The surface our binder covers is a helical face of an ImpA N-terminal domain-containing protein from Pseudomonas, where nonpolar side chains lie among glutamines and acidic residues. All structures and binding effects here are computed, and none was measured.

Target sequence: MSEVEGLITRLQQCADGFRLGHDVEAAMTMVQLIEAAQAVIDSAAPEQRQDWEALLGLMFECQQGQNWLALADYLQYECVELLRCVGIR

Starting binder sequence: MKEIKAKSKEELAAALKELQKIVVSKEEDPNSYGARVYKEMNQRLIDFLLENDSEEIFERIARLAQDILESGSPSLIAALKIDAFLNEQ

Backbone model:
């Protein structure tokens, strides 16, 4: 299992935590996973880095608004999709 | 600044302000969305620190600051870390 695939699995599990109502614990895990994802994205093309920054902003707003289900969706779908695109290179 | 060395909450508050300058200086635009939200979250963290006499809270905030410094966190990730910390409290 590649480092990126392991990260993807953990992001999907984190999203499940938000959906189960474990938002405090899941948010702490999310921060660790986002930082790991940042390290992967730092080597990506400029367009992918821009997409990542925009995505982080949307996720921050979800966190501020306590919109945990939307946050879970961003983790499970948008974050994972971006990482898969970067990891193919 | 290489290390967070603070022995009082007033010293730690000053260190958080100095850390803010370091983190924001790495942004292309010091008034970007990420820089603005980080500054707001950092002020909330400082306010929380100064309102509490708990040695445990002091130590946890010092560790959070050290993590932001050592990881080289971008402004938006630093904001997410602070938000997760405050929500845990």

The binder meets this face mainly through its second and fourth helices. Substitutions are always in the binder, and each trial is compared with the parent, the best design so far.

We begin with lysine in place of Arg44, which grazes the target's Gln64. Predicted affinity stays about the same. Lysine keeps the positive charge and the marginal contact, so little changes at the interface.

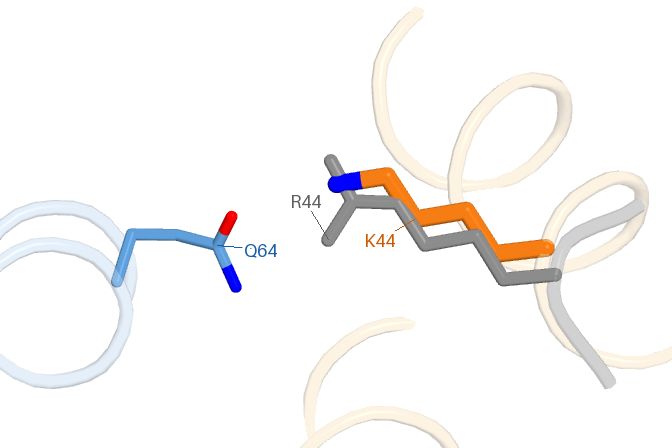
Lysine in place of Arg44 near Gln64, with the old side chain gray, the new one orange and target residues blue. Throughout, dashed lines are the polar contacts of just the one model drawn; the text counts only contacts that most of the models share.

Next comes serine in place of Ala84, a helix 4 residue lying lightly against the target's Ala27, Met28, Val31 and Gln63. My read of the prediction is a loss in affinity. Serine gains a hydrogen bond to Gln63, but that may not repay the cost of stripping water from a hydroxyl in mostly nonpolar surroundings.

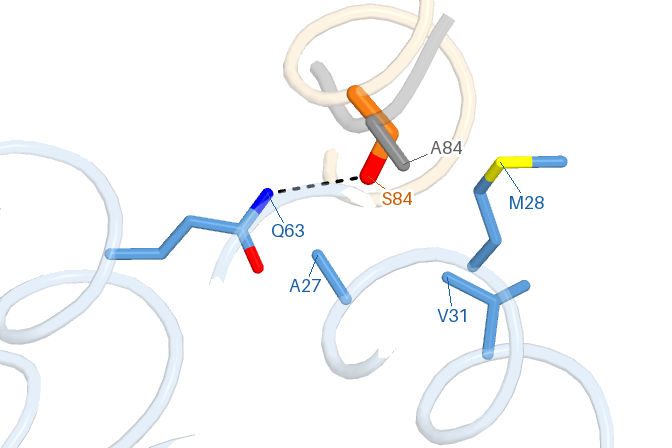
Serine in place of Ala84, with the target's Ala27, Met28, Val31 and Gln63.

Now take lysine in place of Leu80, which rests against the target's Phe60 from helix 4. The prediction: a far worse binder. No reliable bound arrangement emerges, plausibly because a charge is being buried in a hydrophobic patch.

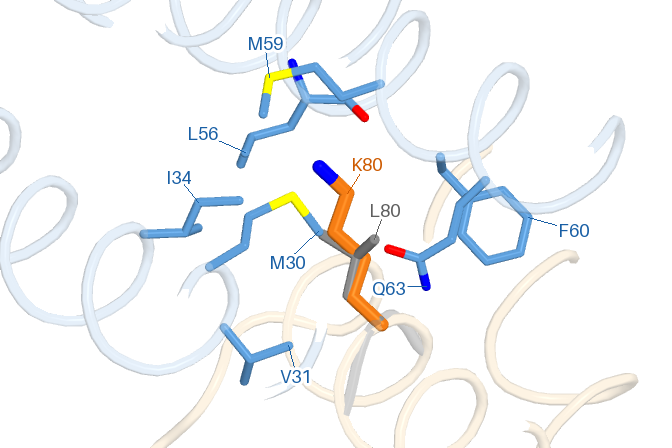
Lysine in place of Leu80, overlaid on the parent's pose, with the target's Met30, Ile34, Met59 and Phe60.

The fourth trial puts serine in place of Asp83, which hydrogen-bonds to the target's Gln63 and Gln64 and leans on Gln63. The variant is predicted to bind more strongly. Serine keeps both hydrogen bonds, and a neutral hydroxyl is probably cheaper to bury than a carboxylate. This becomes the parent.

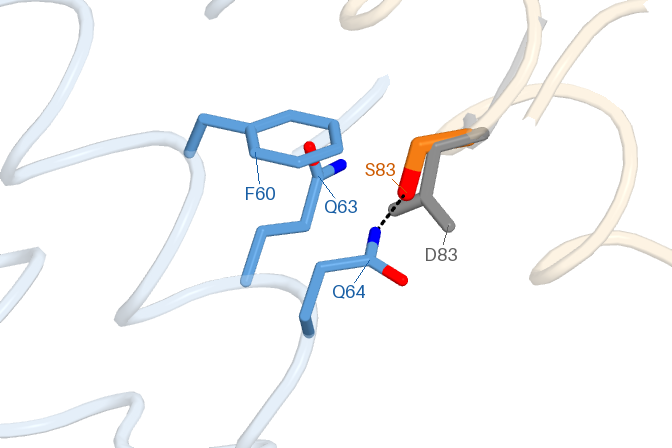
Serine in place of Asp83, with the target's Phe60, Gln63 and Gln64.

On helix 2, consider proline in place of Met41, which lies against the target's Phe60. Predicted affinity goes down. Proline hardly reaches the ring, and the binder's Ser83 loses its hydrogen bond to Gln63. Having no backbone NH, proline may also distort the helix.

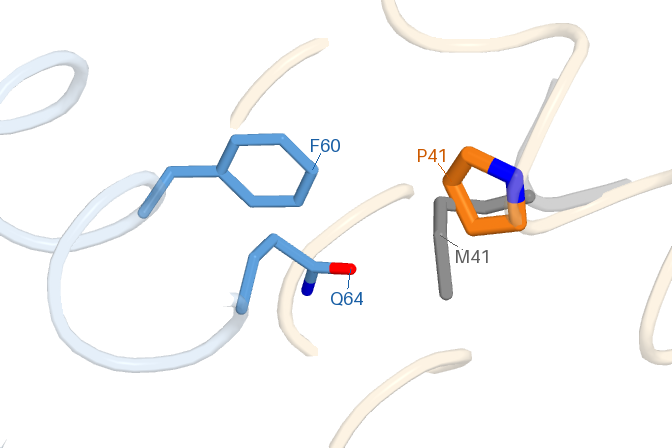
Proline in place of Met41, with the target's Phe60 and Gln64.

The next trial combines aspartate in place of both Ser71 and Pro74 with lysine in place of Ser83. On the target, Ser71 hydrogen-bonds to Glu35, Pro74 skims Gln38, and Ser83 bonds to Gln63 and Gln64. I read the prediction as a large loss in affinity. The model finds no convincing complex. Repulsion from Glu35 and crowding at the glutamines are both possible, and we cannot separate them.

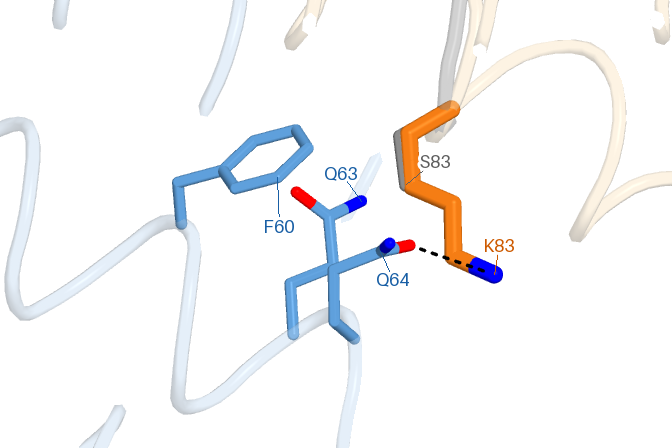
Lysine in place of Ser83, with the target's Phe60, Gln63 and Gln64.

On helix 4, we try leucine in place of both Ile77 and Ala79, with isoleucine in place of Ala84. In this parent they contact the target's Ile34 and Gln38, Phe60, and Ala27, respectively. The modelled result: a much worse binder. Ile84 reaches more of the target, but the binder's Leu76 leaves Phe60, Glu88 leaves Val24, and Ser71 loses its bond to Glu35. Added bulk may keep the helix from seating properly.

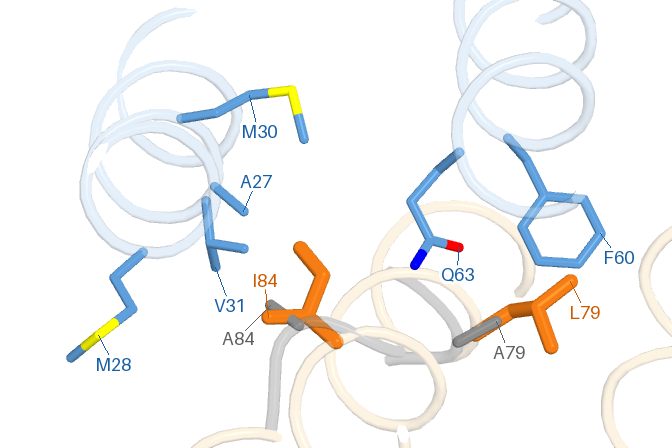
Isoleucine in place of Ala84 and leucine in place of Ala79, with the target's Ala27, Val31, Phe60 and Gln63.

Now come leucine in place of Pro74, methionine in place of Phe85 and phenylalanine in place of Asn87. The originals only brush the target, at Gln38, at Met28, and at Val24, Gln63 and Trp68, respectively. The variant is expected to bind about as strongly. Phe87 settles against the target's Asp23, Val24 and Trp68, while the binder's Ile77 loses Ile34 and Gln38, so the changes may cancel.

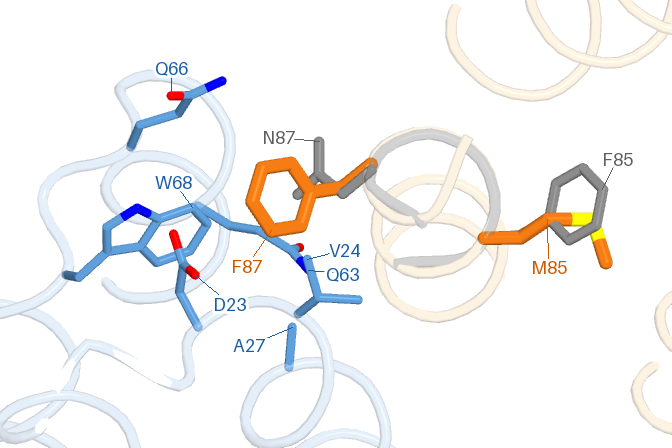
Phenylalanine in place of Asn87 and methionine in place of Phe85, with the target's Asp23, Val24 and Trp68.

Take proline in place of Arg44, glutamate in place of Leu76 and phenylalanine in place of Ile77. Arg44 now hydrogen-bonds to the target's Gln64, Leu76 covers Leu56 and Phe60, and Ile77 meets Ile34 and Gln38. Predicted affinity falls sharply. Phe77 makes broad contact, but Pro44 makes no lasting one, and Glu76 gives up Phe60 and sits near the target's Glu53. Charge repulsion and helix distortion could both contribute.

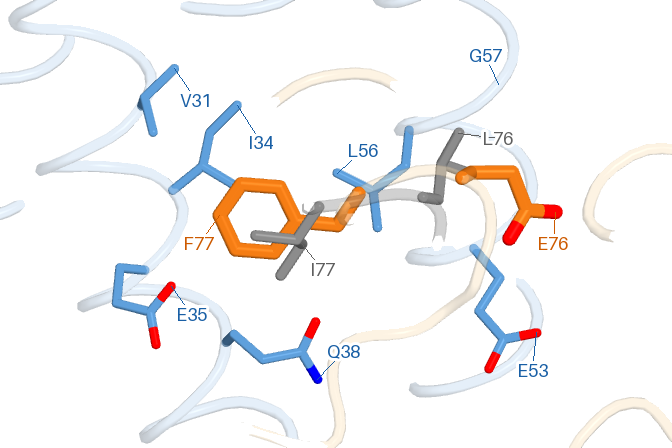
Phenylalanine in place of Ile77 and glutamate in place of Leu76, with the target's Ile34, Glu35, Glu53 and Leu56.

Next are tryptophan in place of Ser71, asparagine in place of Ser73 and glutamine in place of Asn87. Ser71 hydrogen-bonds to the target's Glu35, Ser73 just reaches it, and Asn87 grazes Val24, Gln63 and Trp68. My read of the prediction is no real difference. Trp71 lies against Glu35, Asn73 supplies the hydrogen bond, and Gln87 rests on Trp68. Which residue bonds to Glu35 seems to matter little.

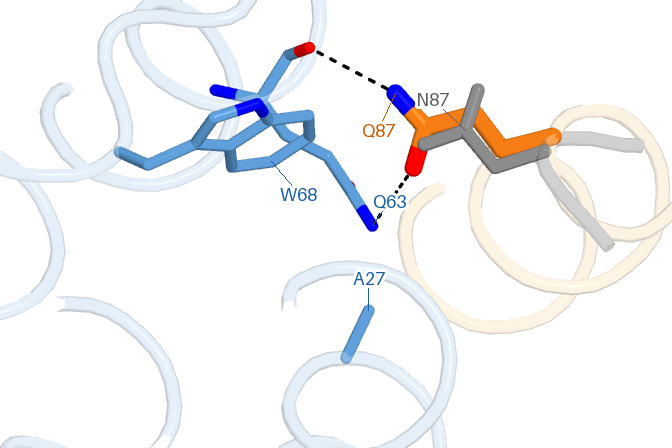
Glutamine in place of Asn87, with the target's Ala27, Gln63 and Trp68.

We turn to histidine in place of Arg44, arginine in place of Leu80 and tyrosine in place of Glu88, whose target partners are Gln64, Phe60 and Val24, respectively. The prediction: a far weaker binder. No dependable pose is found. The earlier lysine result makes a charge at position 80 the leading suspect, though arginine is not tested alone.

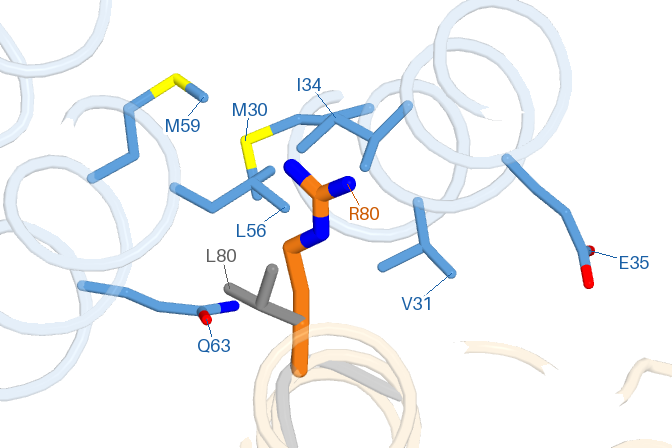
Arginine in place of Leu80, overlaid on the parent's pose, with the target's Met30, Val31, Ile34 and Met59.

Lysine in place of Arg44 returns, this time in a parent where the arginine hydrogen-bonds to the target's Gln64. The variant is predicted to bind about as strongly. Lysine only skims Gln64, suggesting that this bond is worth little.

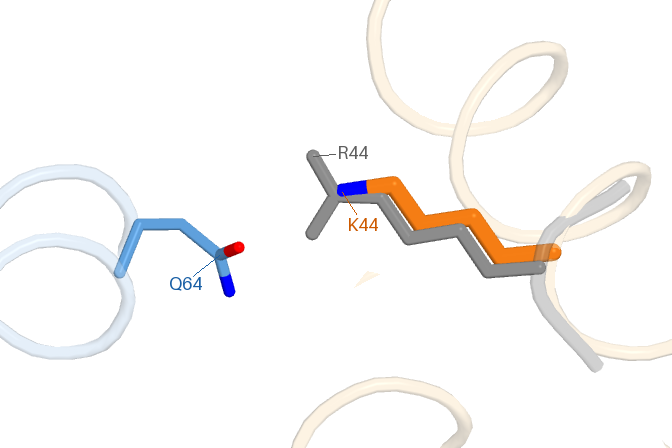
Lysine in place of Arg44, with the target's Gln64.

Now combine glutamine in place of Met41, methionine in place of Leu80 and glutamine in place of Asn87. The first two originals flank the target's Phe60, while Asn87 lightly meets Val24, Gln63 and Trp68. Predicted affinity goes up, and this becomes the parent. Gln41 and Met80 both keep Phe60, and Met80 adds contact with the target's Met30 and a backbone hydrogen bond with Gln63. Gln87 bonds to Asp23 and rests on Trp68, although the binder's Ser71 loses its bond to Glu35. Flexible methionine may fill the hydrophobic patch better, but the credit belongs to the set.

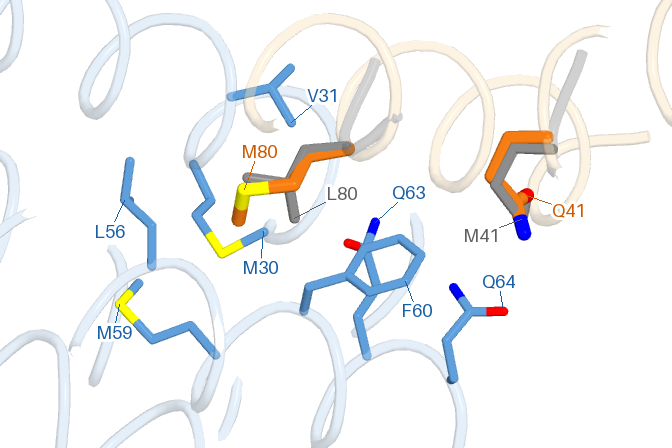
Methionine in place of Leu80 and glutamine in place of Met41, with the target's Met30, Phe60, Gln63 and Gln64.

Consider lysine in place of Tyr33, aspartate in place of Ser73 and tyrosine in place of Glu88. Tyr33 covers the target's Gly57 and Glu61 and hydrogen-bonds to the latter, Ser73 bonds to Glu35, and Glu88 touches Val24. I read the prediction as a steep loss in affinity. Tyr88 keeps Val24 and Lys33 forms a salt bridge with Glu61, but the ring's packing is gone and Asp73 sets one acid beside another, Glu35. Either could outweigh the bridge.

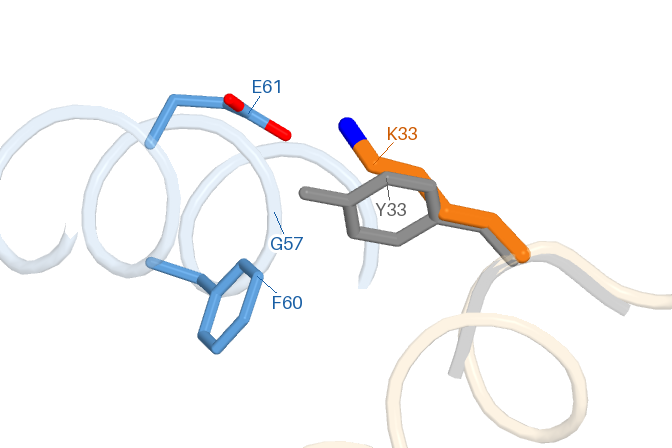
Lysine in place of Tyr33, with the target's Gly57, Phe60 and Glu61.

Next we have tyrosine in place of Gln41, tryptophan in place of Gln87 and phenylalanine in place of Glu88. Their target partners are Phe60, Asp23 and Trp68, and Val24, respectively. The computed verdict: a much worse binder. Each ring finds new contacts, yet the bond to Asp23 disappears, as do Met80's backbone bond and Tyr33's packing on the binder side. The rings may shift the whole binder.

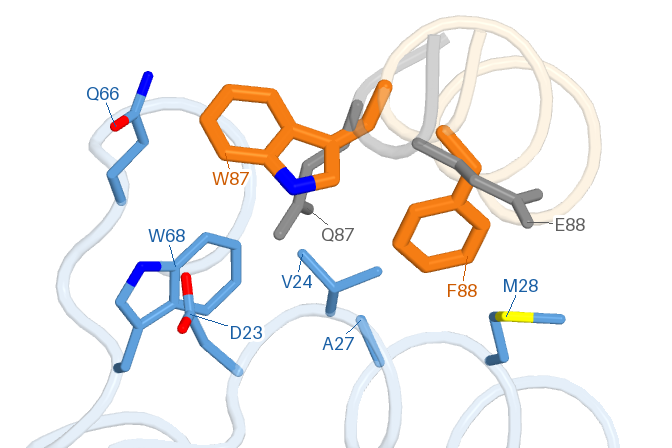
Tryptophan in place of Gln87 and phenylalanine in place of Glu88, with the target's Val24, Met28, Gln66 and Trp68.

Back on helix 4, try leucine in place of Ala79, glutamine in place of Ala84 and valine in place of Glu88, which meet the target's Phe60, Ala27 and Val24 in that order. The variant is expected to bind far less strongly. Gln84 extends to Met28 and Val31, but Val88 scarcely reaches Val24, and the binder's Tyr33 and Gln41 lose their packing. Enlarging the alanines may lever helix 2 away.

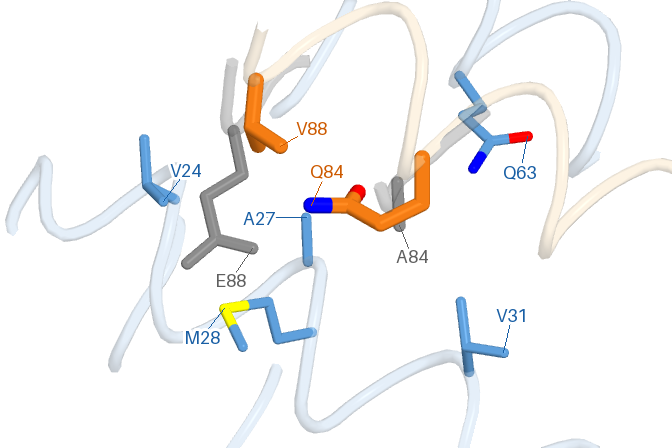
Glutamine in place of Ala84 and valine in place of Glu88, with the target's Val24, Ala27, Met28 and Val31.

Now take glycine in place of Val37, threonine in place of Ser71 and histidine in place of Ala79. Val37 and Ala79 both press on the target's Phe60, while Ser71 lies loosely by Glu35. Predicted affinity drops steeply, with no trustworthy complex. Removing one side chain beside Phe60 while enlarging another plausibly spoils the fit around the ring.

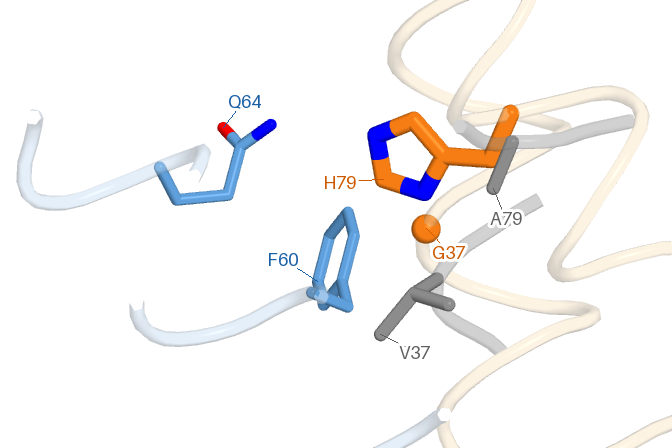
Histidine in place of Ala79 and glycine in place of Val37, with the target's Phe60 and Gln64.

Then come glutamate in place of Ala79, arginine in place of Lys81 and glycine in place of Ser83. Ala79 touches the target's Phe60, Lys81 lies on Val31 and forms a salt bridge with Glu35, and Ser83 meets Gln63 and bonds to Gln64. My read of the prediction is a large loss. Arginine preserves lysine's contacts, so likelier causes are Glu79's charge against Phe60 and glycine, which loses the hydrogen bond and favors helices poorly.

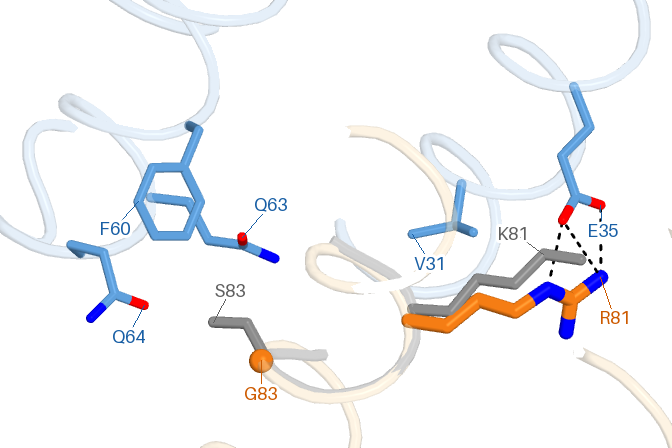
Arginine in place of Lys81 and glycine in place of Ser83, with the target's Val31, Glu35, Gln63 and Gln64.

On helix 3, we put valine in place of Ile57, which has no lasting contact with the target. The prediction: essentially no change in binding. Valine also stays clear of the interface, so the parent stands.

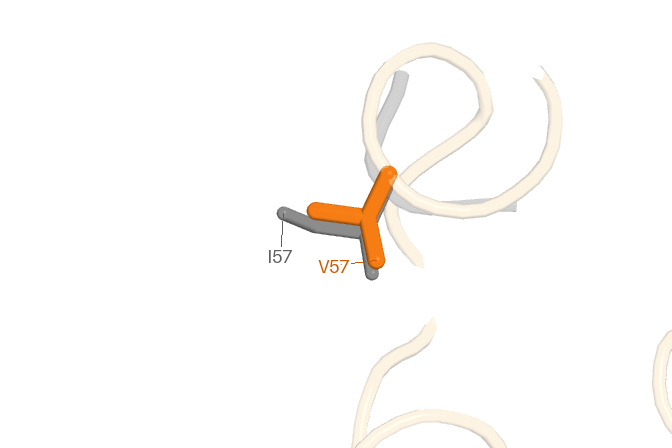
Valine in place of Ile57, with no target residue near enough to draw.

The best design carries serine in place of Asp83, methionine in place of Leu80, and glutamine in place of both Met41 and Asn87. Its interface is modelled with confidence, and it is predicted to bind far better than the start.

Final binder sequence: MKEIKAKSKEELAAALKELQKIVVSKEEDPNSYGARVYKEQNQRLIDFLLENDSEEIFERIARLAQDILESGSPSLIAAMKISAFLQEQ

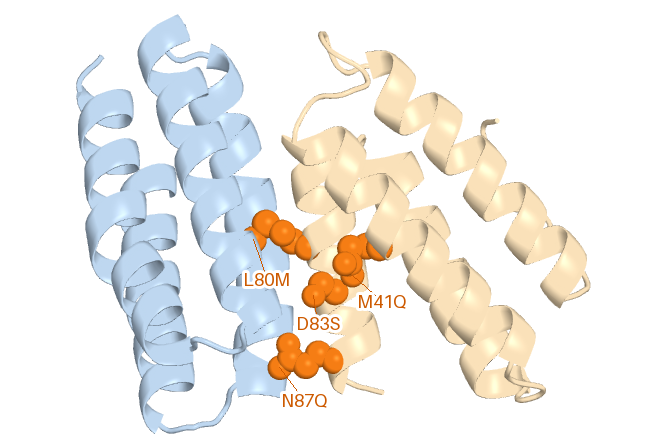
The final complex, with the target pale blue, the binder pale orange and side chains that differ from the start as orange spheres.

The predictions favor a close, uncharged fit around the target's Phe60, supplied by the binder's Val37, Gln41, Leu76, Ala79 and Met80. Position 80 suits a flexible hydrophobic side chain that also reaches the target's Met30. Alanine is the best-supported choice at 79 and 84, although larger residues there appear only in combinations. Position 83 prefers a small, neutral hydrogen-bonding group beside the target's Gln63 and Gln64.

Around this center, the favored design keeps Tyr33 on the target's Glu61, Ile77 on Ile34, Lys81 and a neutral donor at 73 by Glu35, and Gln87 between Asp23 and Trp68. The predictions argue against positive charge at 80, serine at 84 and proline at 41. Less directly, they warn against new acids near the target's Glu35 or Glu53, and against bulk that gains local contacts while displacing others.